The target is a bacteriocin immunity protein from Gammaproteobacteria. Its binding site is a mostly helical surface where exposed tyrosine, methionine and phenylalanine side chains lie among charged and polar ones.

Target sequence: MSNKSILERLLIEIKKYEAAPKDRDEFAARFTSAIEALEAIPYSVLQESRDWQYRIEMEGYFNEEGFESENEVVIPKLKNWVRDLIQKYS

Starting design, a 70-residue minibinder: SDEDFIADLGLVVAKLERKIKEKNASEEIVQIFDRIKELFDKVDNGQYSNDIMDEIFALIREVKEKLKAQ

Predicted structure:
């Protein structure tokens, strides 16, 4: 599967998660798996993806009672990051 | 930014501390949380690594699970 196909599929999964956030740990695993399947990308991109993985996990604690959710800020930035990868590494 | 990310993690740690006190968590849970605070202090002081971050989130998950079982 090409980098483009992997990243386009990932963007669809992110949009699905944005619309109906559930099973955060499964979503985080799919995100990580997609990035690991990419070929010939810089180490800095891999490091950025680890920071996104941590951000996704933190979002769950913002959704707990008494925590403000940051999904409305974080998920749009994540989509833009993936769109940038599509542009650069497809 | 890295500063925003660390500040957000600090809020998660602070909320977890309040929940531990609110629920009168066991000594076992308090000791795990003390380790979380130690690791966060390292990250906050510039000792960032994926190994430290992985341990922090693993310990947070453990505290959450133990609080639910308590």
């Amino acid at each position: 599967m090409s980098n483009k196909s992997i990243l386009e599929r990932l963007l669809i999964e992110i949009k699905k998660y944005e619309a109906a956030p559930k099973d955060r740990d499964e979503f985080a695993a799919r995100f990580t798996s997609a990035i690991e399947a990419l070929e010939a990308i810089p180490y800095s991109v891999l490091q950025e993806s680890r920071d996104w993985q941590y951000r996704i996990e933190m979002e769950g604690y913002f959704n707990e009672e008494g925590f403000e959710s940051e999904n409305e800020v974080v998920i749009p930035k994540l989509k833009n990051w993936v769109r940038d990868l599509i542009q650069k590494y497809s | 930014s890295d500063e925003d990310f660390i500040a957000d993690l600090g809020l998660v740690v602070a909320k977890l501390e309040r929940k531990i006190k609110e629920k009168n968590a066991s000594e076992e849970i308090v000791q795990i949380f003390d380790r979380i605070k130690e690791l966060f202090d390292k990250v906050d002081n510039g000792q960032y690594s994926n190994d430290i971050m992985d341990e922090i989130f693993a310990l947070i998950r453990e505290v959450k699970e133990k609080l639910k079982a308590q």

Every structure and binding verdict here comes from computation, not experiment.

The binder lays helices 1 and 3 across target Y54, M58, Y61 and F62. Each step alters the best design so far, called the reference, and is compared with it. Changes always name binder residues.

Step 1. What does K15Y+I60L do? Binder K15, in helix 1, touches target F67, while I60, in helix 3, rests against target Y61.

Result: The pair comes out far ahead in the prediction and becomes the reference. Y15 spreads across target Y61, E65 and F67, and L60 has a backbone hydrogen bond with target Y61. Broader coverage or leucine's greater ease in a helix could contribute, but this step cannot separate them.

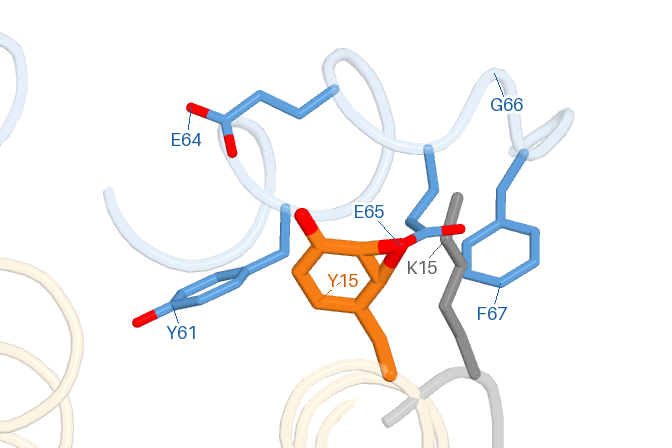
K15Y beside target Y61, E65 and F67, with the old side chain gray, the new one orange and target residues blue. Each close-up shows one of several predicted models, with close polar atoms joined by dashes; the text follows the consensus of the predictions, so the two can differ.

Step 2. How does R61K fare? Binder R61, in helix 3, touches target D25 and forms a salt bridge with target E57.

Result: It is predicted to be harmful and is dropped. K61 pairs with target D25 and has a backbone hydrogen bond with target Y61, but leaves E57. Arginine's longer reach probably suits this acidic patch better.

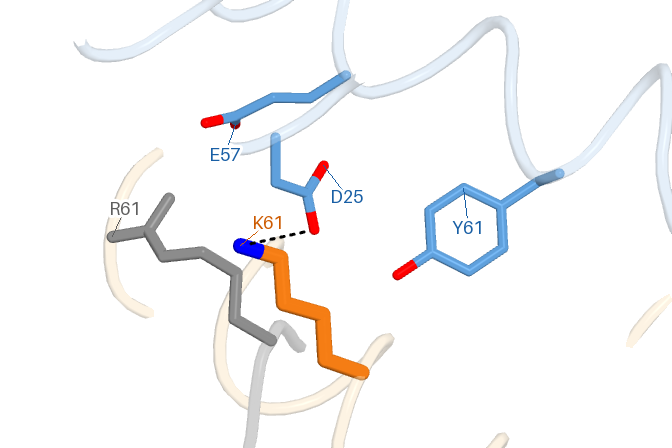
R61K with target D25, E57 and Y61.

Step 3. What follows from D8E+Y15L+K21V+K64R? In helix 1, D8 touches target F62, Y15 covers target Y61, E65 and F67, and K21 has no lasting partner. In helix 3, K64 pairs with target D25.

Result: The set comes out behind in the prediction. E8 moves to target M58, L15 meets target Y61, F62 and F67, and V21 stays out of contact. R64 keeps the salt bridge and hydrogen-bonds to target Y61. These contacts reveal no clear culprit.

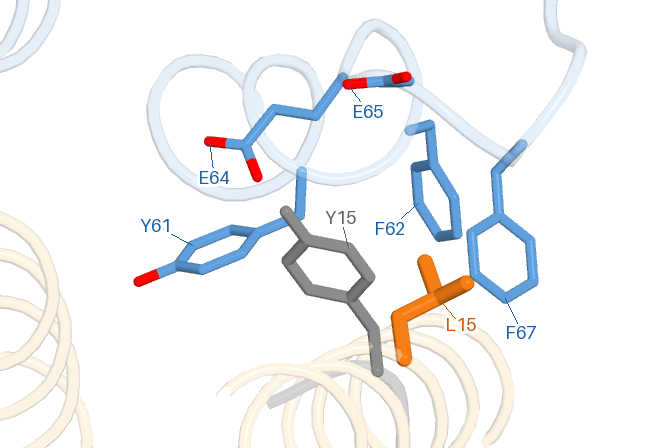
Y15L with target Y61, F62, E65 and F67.

Step 4. What happens with K64Q, at the lysine that forms a salt bridge with target D25?

Result: The change is predicted to be severely damaging. Q64 touches target Y61 and hydrogen-bonds to target E64, but the bridge is gone. A neutral amide seems a poor substitute for a positive charge between acidic residues.

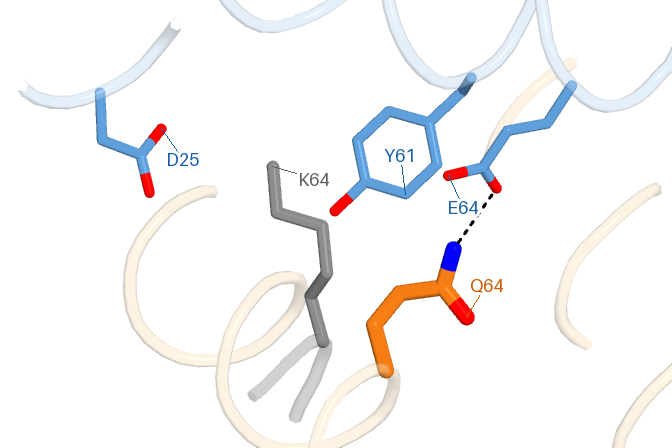
K64Q with target D25, Y61 and E64.

Step 5. What is the effect of V12M? Binder V12, in helix 1, nestles among target M58, Y61 and F62.

Result: This variant falls far behind in the prediction. M12 touches the same residues, so the contacts alone do not explain the loss. The space may suit compact valine better than a long, flexible chain.

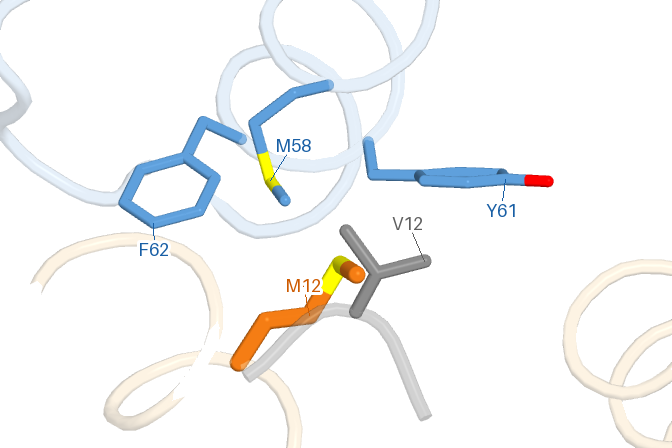
V12M with target M58, Y61 and F62.

Step 6. How does F57Y+L60I compare? In helix 3, F57 lies against target Y54, E57 and M58, and L60 has its backbone hydrogen bond with target Y61.

Result: The pair is predicted to be very harmful, and the binder can no longer be placed reliably. Burying a hydroxyl may be costly, as may returning a beta-branched residue to the helix; neither is tested alone.

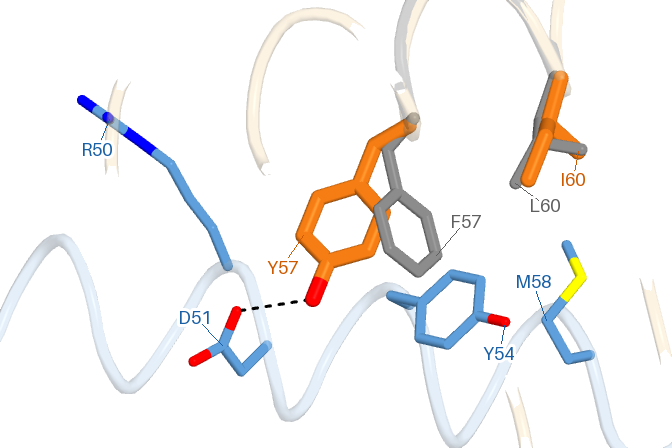
F57Y+L60I near target R50, D51, Y54 and M58, with the reference overlaid on the variant's pose.

Step 7. What about L9W+L11M+V12W+D54I? In helix 1, L9 touches target M58, L11 touches target F62, and V12 meets both plus Y61. Binder D54, in helix 3, pairs with target R50 and hydrogen-bonds to target Y54.

Result: Heavy damage is predicted, with no trustworthy arrangement of the complex. The tryptophans may crowd the hydrophobic center, and isoleucine cannot make aspartate's polar bonds.

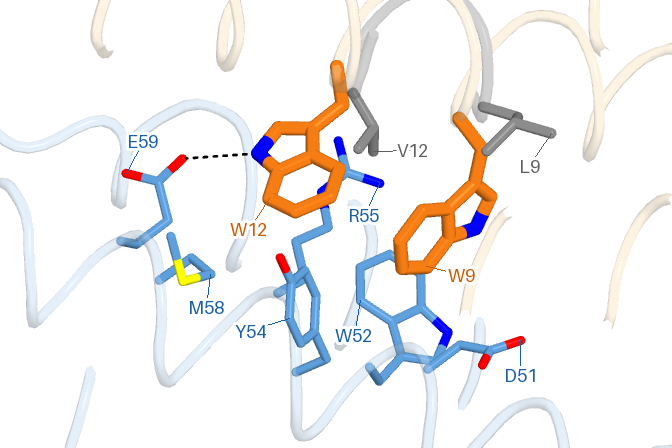
V12W and L9W near target Y54, R55 and M58, with the reference overlaid on the variant's pose.

Step 8. What does the charge reversal D8K do? Binder D8 currently rests against target F62.

Result: It comes out far behind in the prediction, although K8 touches target M58 and F62 and pairs with target E70. One possible cause is repulsion from target R55, the aspartate's partner in the starting design. A new salt bridge need not mean a better interface.

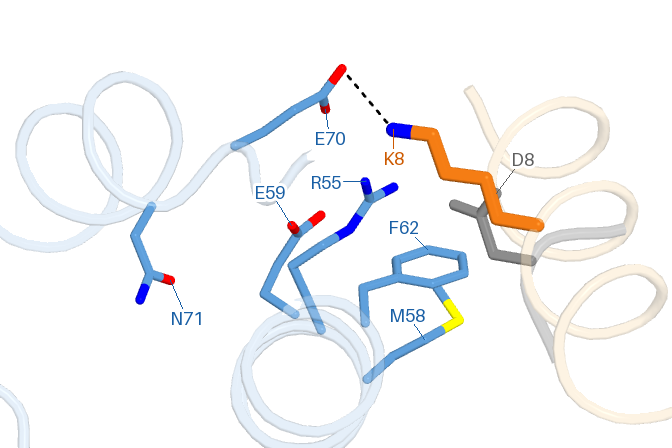
D8K with target R55, M58, F62 and E70.

Step 9. How does F5L fare? Binder F5, early in helix 1, leans on target Y54 and M58.

Result: The change is predicted to be advantageous and joins the reference. L5 keeps those neighbors and also meets target D51 and R55. Leucine may settle against the target helix more easily than a rigid ring.

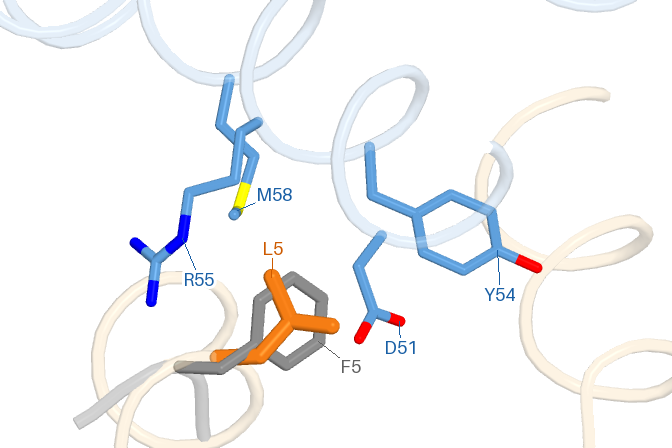
F5L with target D51, Y54, R55 and M58.

Step 10. What comes of L5I+K64Y? Binder L5 contacts target D51, Y54, R55 and M58, while binder K64 pairs with target D25.

Result: The prediction puts this pair far behind. I5 loses target Y54 and M58, and Y64 trades the salt bridge for contact with target Y61 and a hydrogen bond to target E64. The lost charge echoes step 4, though poorer packing could also matter.

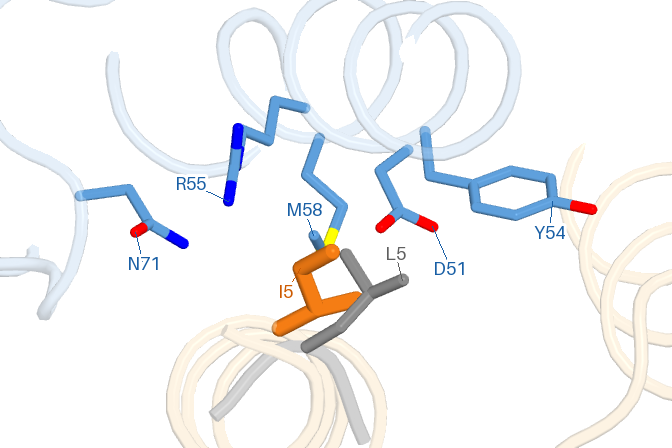
L5I with target D51, Y54, R55 and M58.

Step 11. What does Y15H+D54M+F57L+L60F do? Binder Y15 touches target Y61 and E65; D54 bonds with target R50 and Y54; F57 covers target Y54, E57 and M58; and L60 grazes target Y61.

Result: The combination is predicted to be highly damaging and leaves the binder's placement uncertain. Removing both polar bonds and a central ring from helix 3 may undo its fit, but no single change can be blamed.

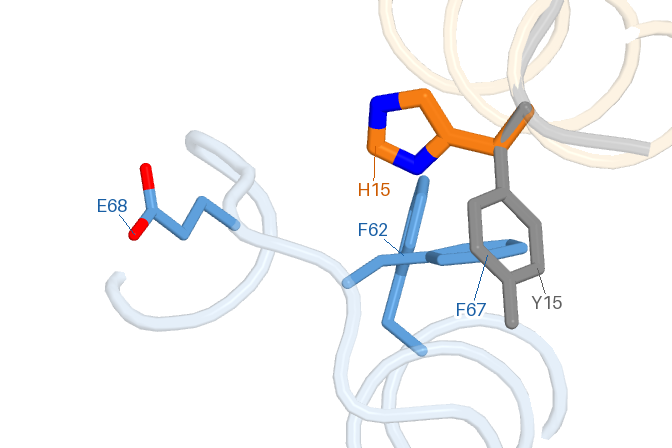
Y15H near target F62, F67 and E68, with the reference overlaid on the variant's pose.

Step 12. What happens with Y15K alone, replacing the ring that touches target Y61 and E65?

Result: It is predicted to be tolerated, finishing about level, so the reference keeps Y15. K15 lies along target Y61, F62 and E64 and forms a salt bridge with E64, perhaps compensating for the ring. This suggests that I60L mattered in step 1, although the background now differs.

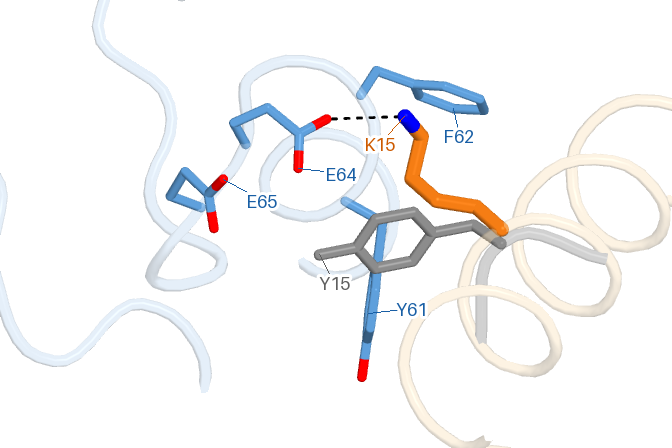
Y15K with target Y61, F62, E64 and E65.

Step 13. How does D4T+Y15K+L16I+K64R compare? In helix 1, D4 brushes target R55, Y15 touches target Y61 and E65, and L16 has no consistent partner. Binder K64 pairs with target D25.

Result: The set is predicted to be helpful and becomes the reference. T4 still only skims target R55. K15 hydrogen-bonds to the backbone of target Y61 and E64, and R64 keeps its salt bridge. Binder K15, I16 and R64 all press against target Y61, so enclosing that ring may explain the gain, though the credit belongs to the group.

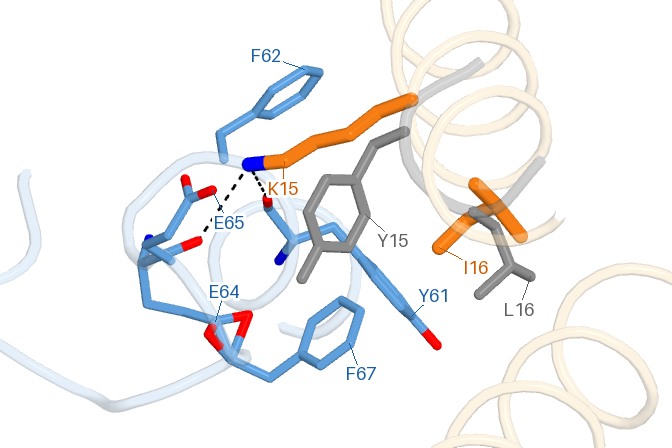
Y15K and L16I with target Y61, F62 and E64.

Step 14. What follows from K15M+N50F+I52L+L60M? Binder K15 bonds to the backbone of target Y61 and E64. In helix 3, N50 hydrogen-bonds to target Q47 and Y54 and touches R50, I52 has no regular target contact, and L60 has a backbone hydrogen bond with target Y61.

Result: Together they come out behind in the prediction. M15 touches target Y61, F62, E65 and F67, F50 keeps its neighbors, M60 meets target Y61, and L52 stays clear. Binder R64 switches from target D25 to E64. Exchanging hydrogen bonds for nonpolar contact plausibly costs more than it returns.

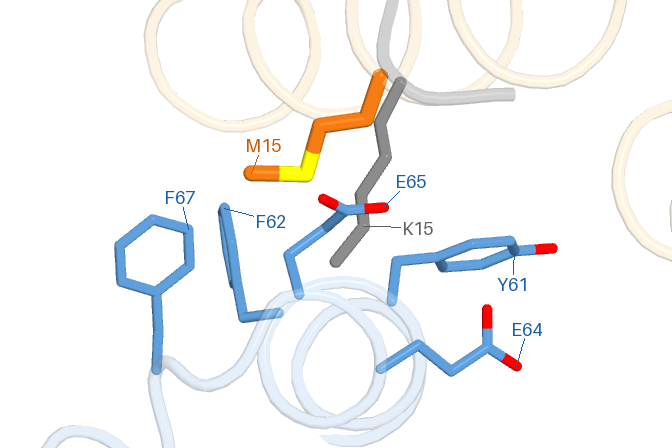
K15M with target Y61, F62, E65 and F67.

Step 15. What is the effect of R61P, at the arginine that touches target D25 and pairs with target E57?

Result: Proline is predicted to be damaging. It only grazes target Y61, the bridge to E57 disappears, and binder R64 again leaves target D25 for E64. Lacking a backbone NH, proline may also disturb helix 3.

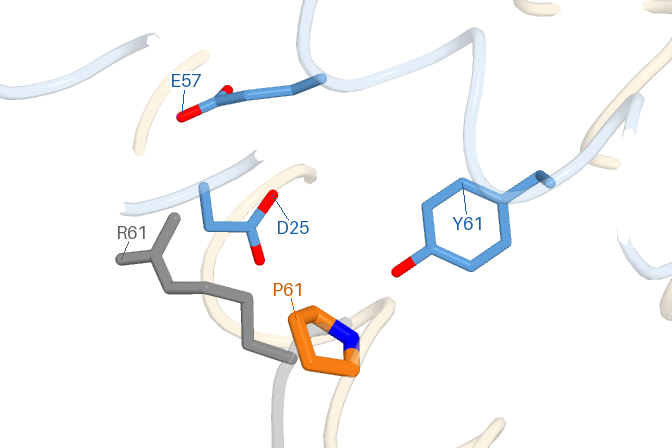
R61P with target D25, E57 and Y61.

Step 16. What about K15V+R61N? Binder K15 bonds to the backbone of target Y61 and E64, and binder R61 engages target D25 and E57.

Result: This variant trails the reference in the prediction. V15 touches target E65 and F67, while N61 has a backbone hydrogen bond with target Y61. Losing the bridge to target E57 is again a likely cost, possibly compounded by the missing lysine bonds.

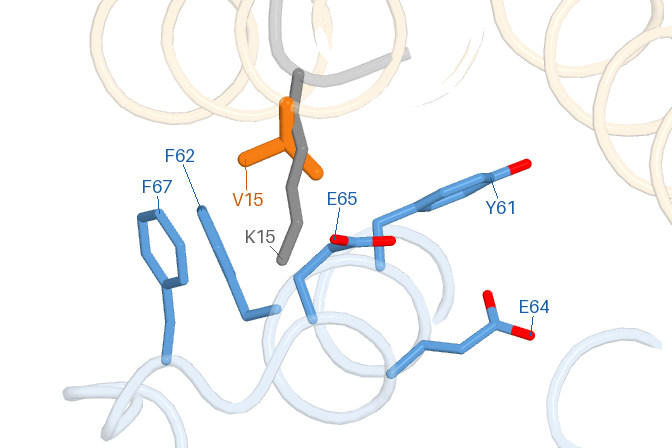
K15V with target Y61, E64, E65 and F67.

Step 17. How does L60M fare alone? The leucine has a backbone hydrogen bond with target Y61.

Result: It is predicted to be harmless, with no clear gain, so L60 stays. M60 keeps the bond and also leans on target Y61. Either helix-friendly side chain seems to fit, which points to the other changes as the trouble in step 14.

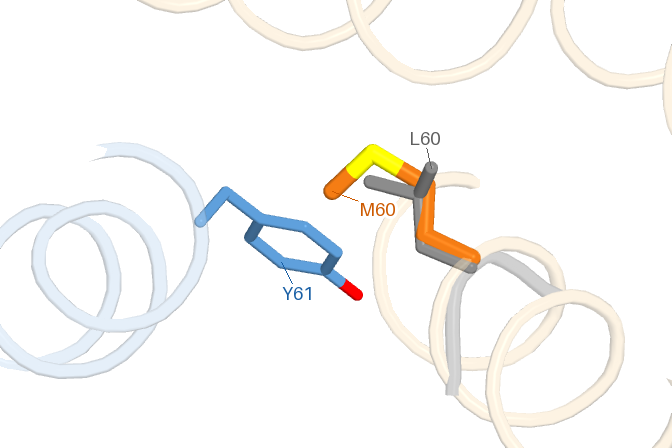
L60M with target Y61.

Step 18. What does N50Q do? Binder N50 hydrogen-bonds to target Q47 and Y54 and rests against target R50.

Result: The prediction marks it as harmful. Q50 retains contact with target R50 and a backbone hydrogen bond with Y54, but the side-chain bonds vanish. The extra methylene probably carries the amide out of position.

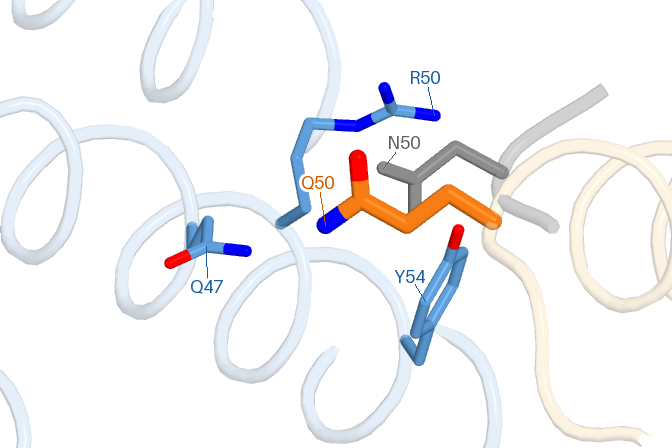
N50Q with target Q47, R50 and Y54.

Step 19. What comes of L5Y+V12M+K19L+F57W? Binder L5 touches target D51, Y54, R55 and M58; V12 meets target M58, Y61 and F62; and F57 covers target Y54, E57 and M58. Binder K19, in helix 1, has no stable partner.

Result: The set lands far behind in the prediction, and the binder shifts. Y5 and W57 hydrogen-bond to target D51, M12 loses target Y61, and L19 reaches target Y61, F62 and F67. Binder L9 and L11 lose their hydrophobic contacts. The bulkier side chains may push the helices out of register.

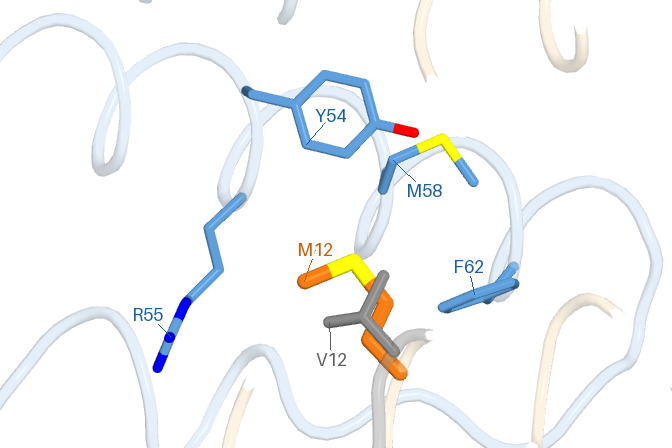
V12M near target Y54, R55, M58 and F62, with the reference overlaid on the variant's pose.

The best design overall comes from step 13 and is far ahead of the start in the prediction. It carries D4T+F5L+L16I+I60L+K64R, with position 15 back at lysine.

Final sequence: SDETLIADLGLVVAKIERKIKEKNASEEIVQIFDRIKELFDKVDNGQYSNDIMDEIFALLREVREKLKAQ

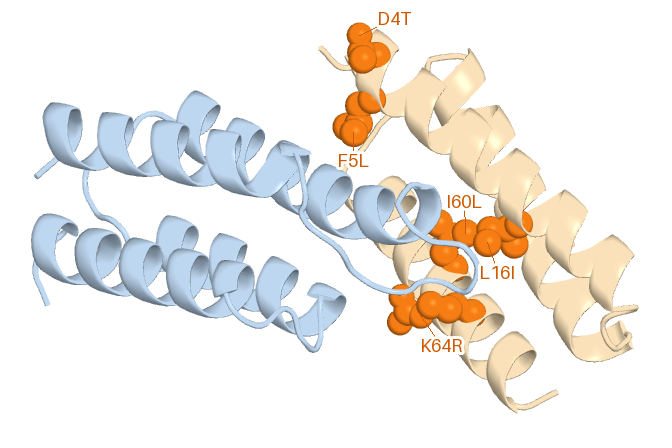
The final complex, with the target pale blue, the binder pale orange and side chains that differ from the start as orange spheres.

The predictions favor a closely fitted hydrophobic center over target Y54, M58, Y61 and F62. The binder supplies it with leucine at 5, compact valine at 12, phenylalanine at 57 and leucine or methionine at 60, supported by L9, L11, I16 and M53. Single changes back the choices at 5, 12 and 60; the others rest on modelled contacts or combined changes.

Around that center, they favor well-matched polar partners: binder N50 for target Q47 and Y54, binder D54 for target R50, binder D8 near target R55, binder R61 for target E57, and arginine or lysine at binder position 64 for target D25. Binder position 15 accepts lysine or tyrosine. The predictions discourage enlarging the central side chains, putting lysine at 8, lengthening N50, replacing R61 or removing the positive charge at 64.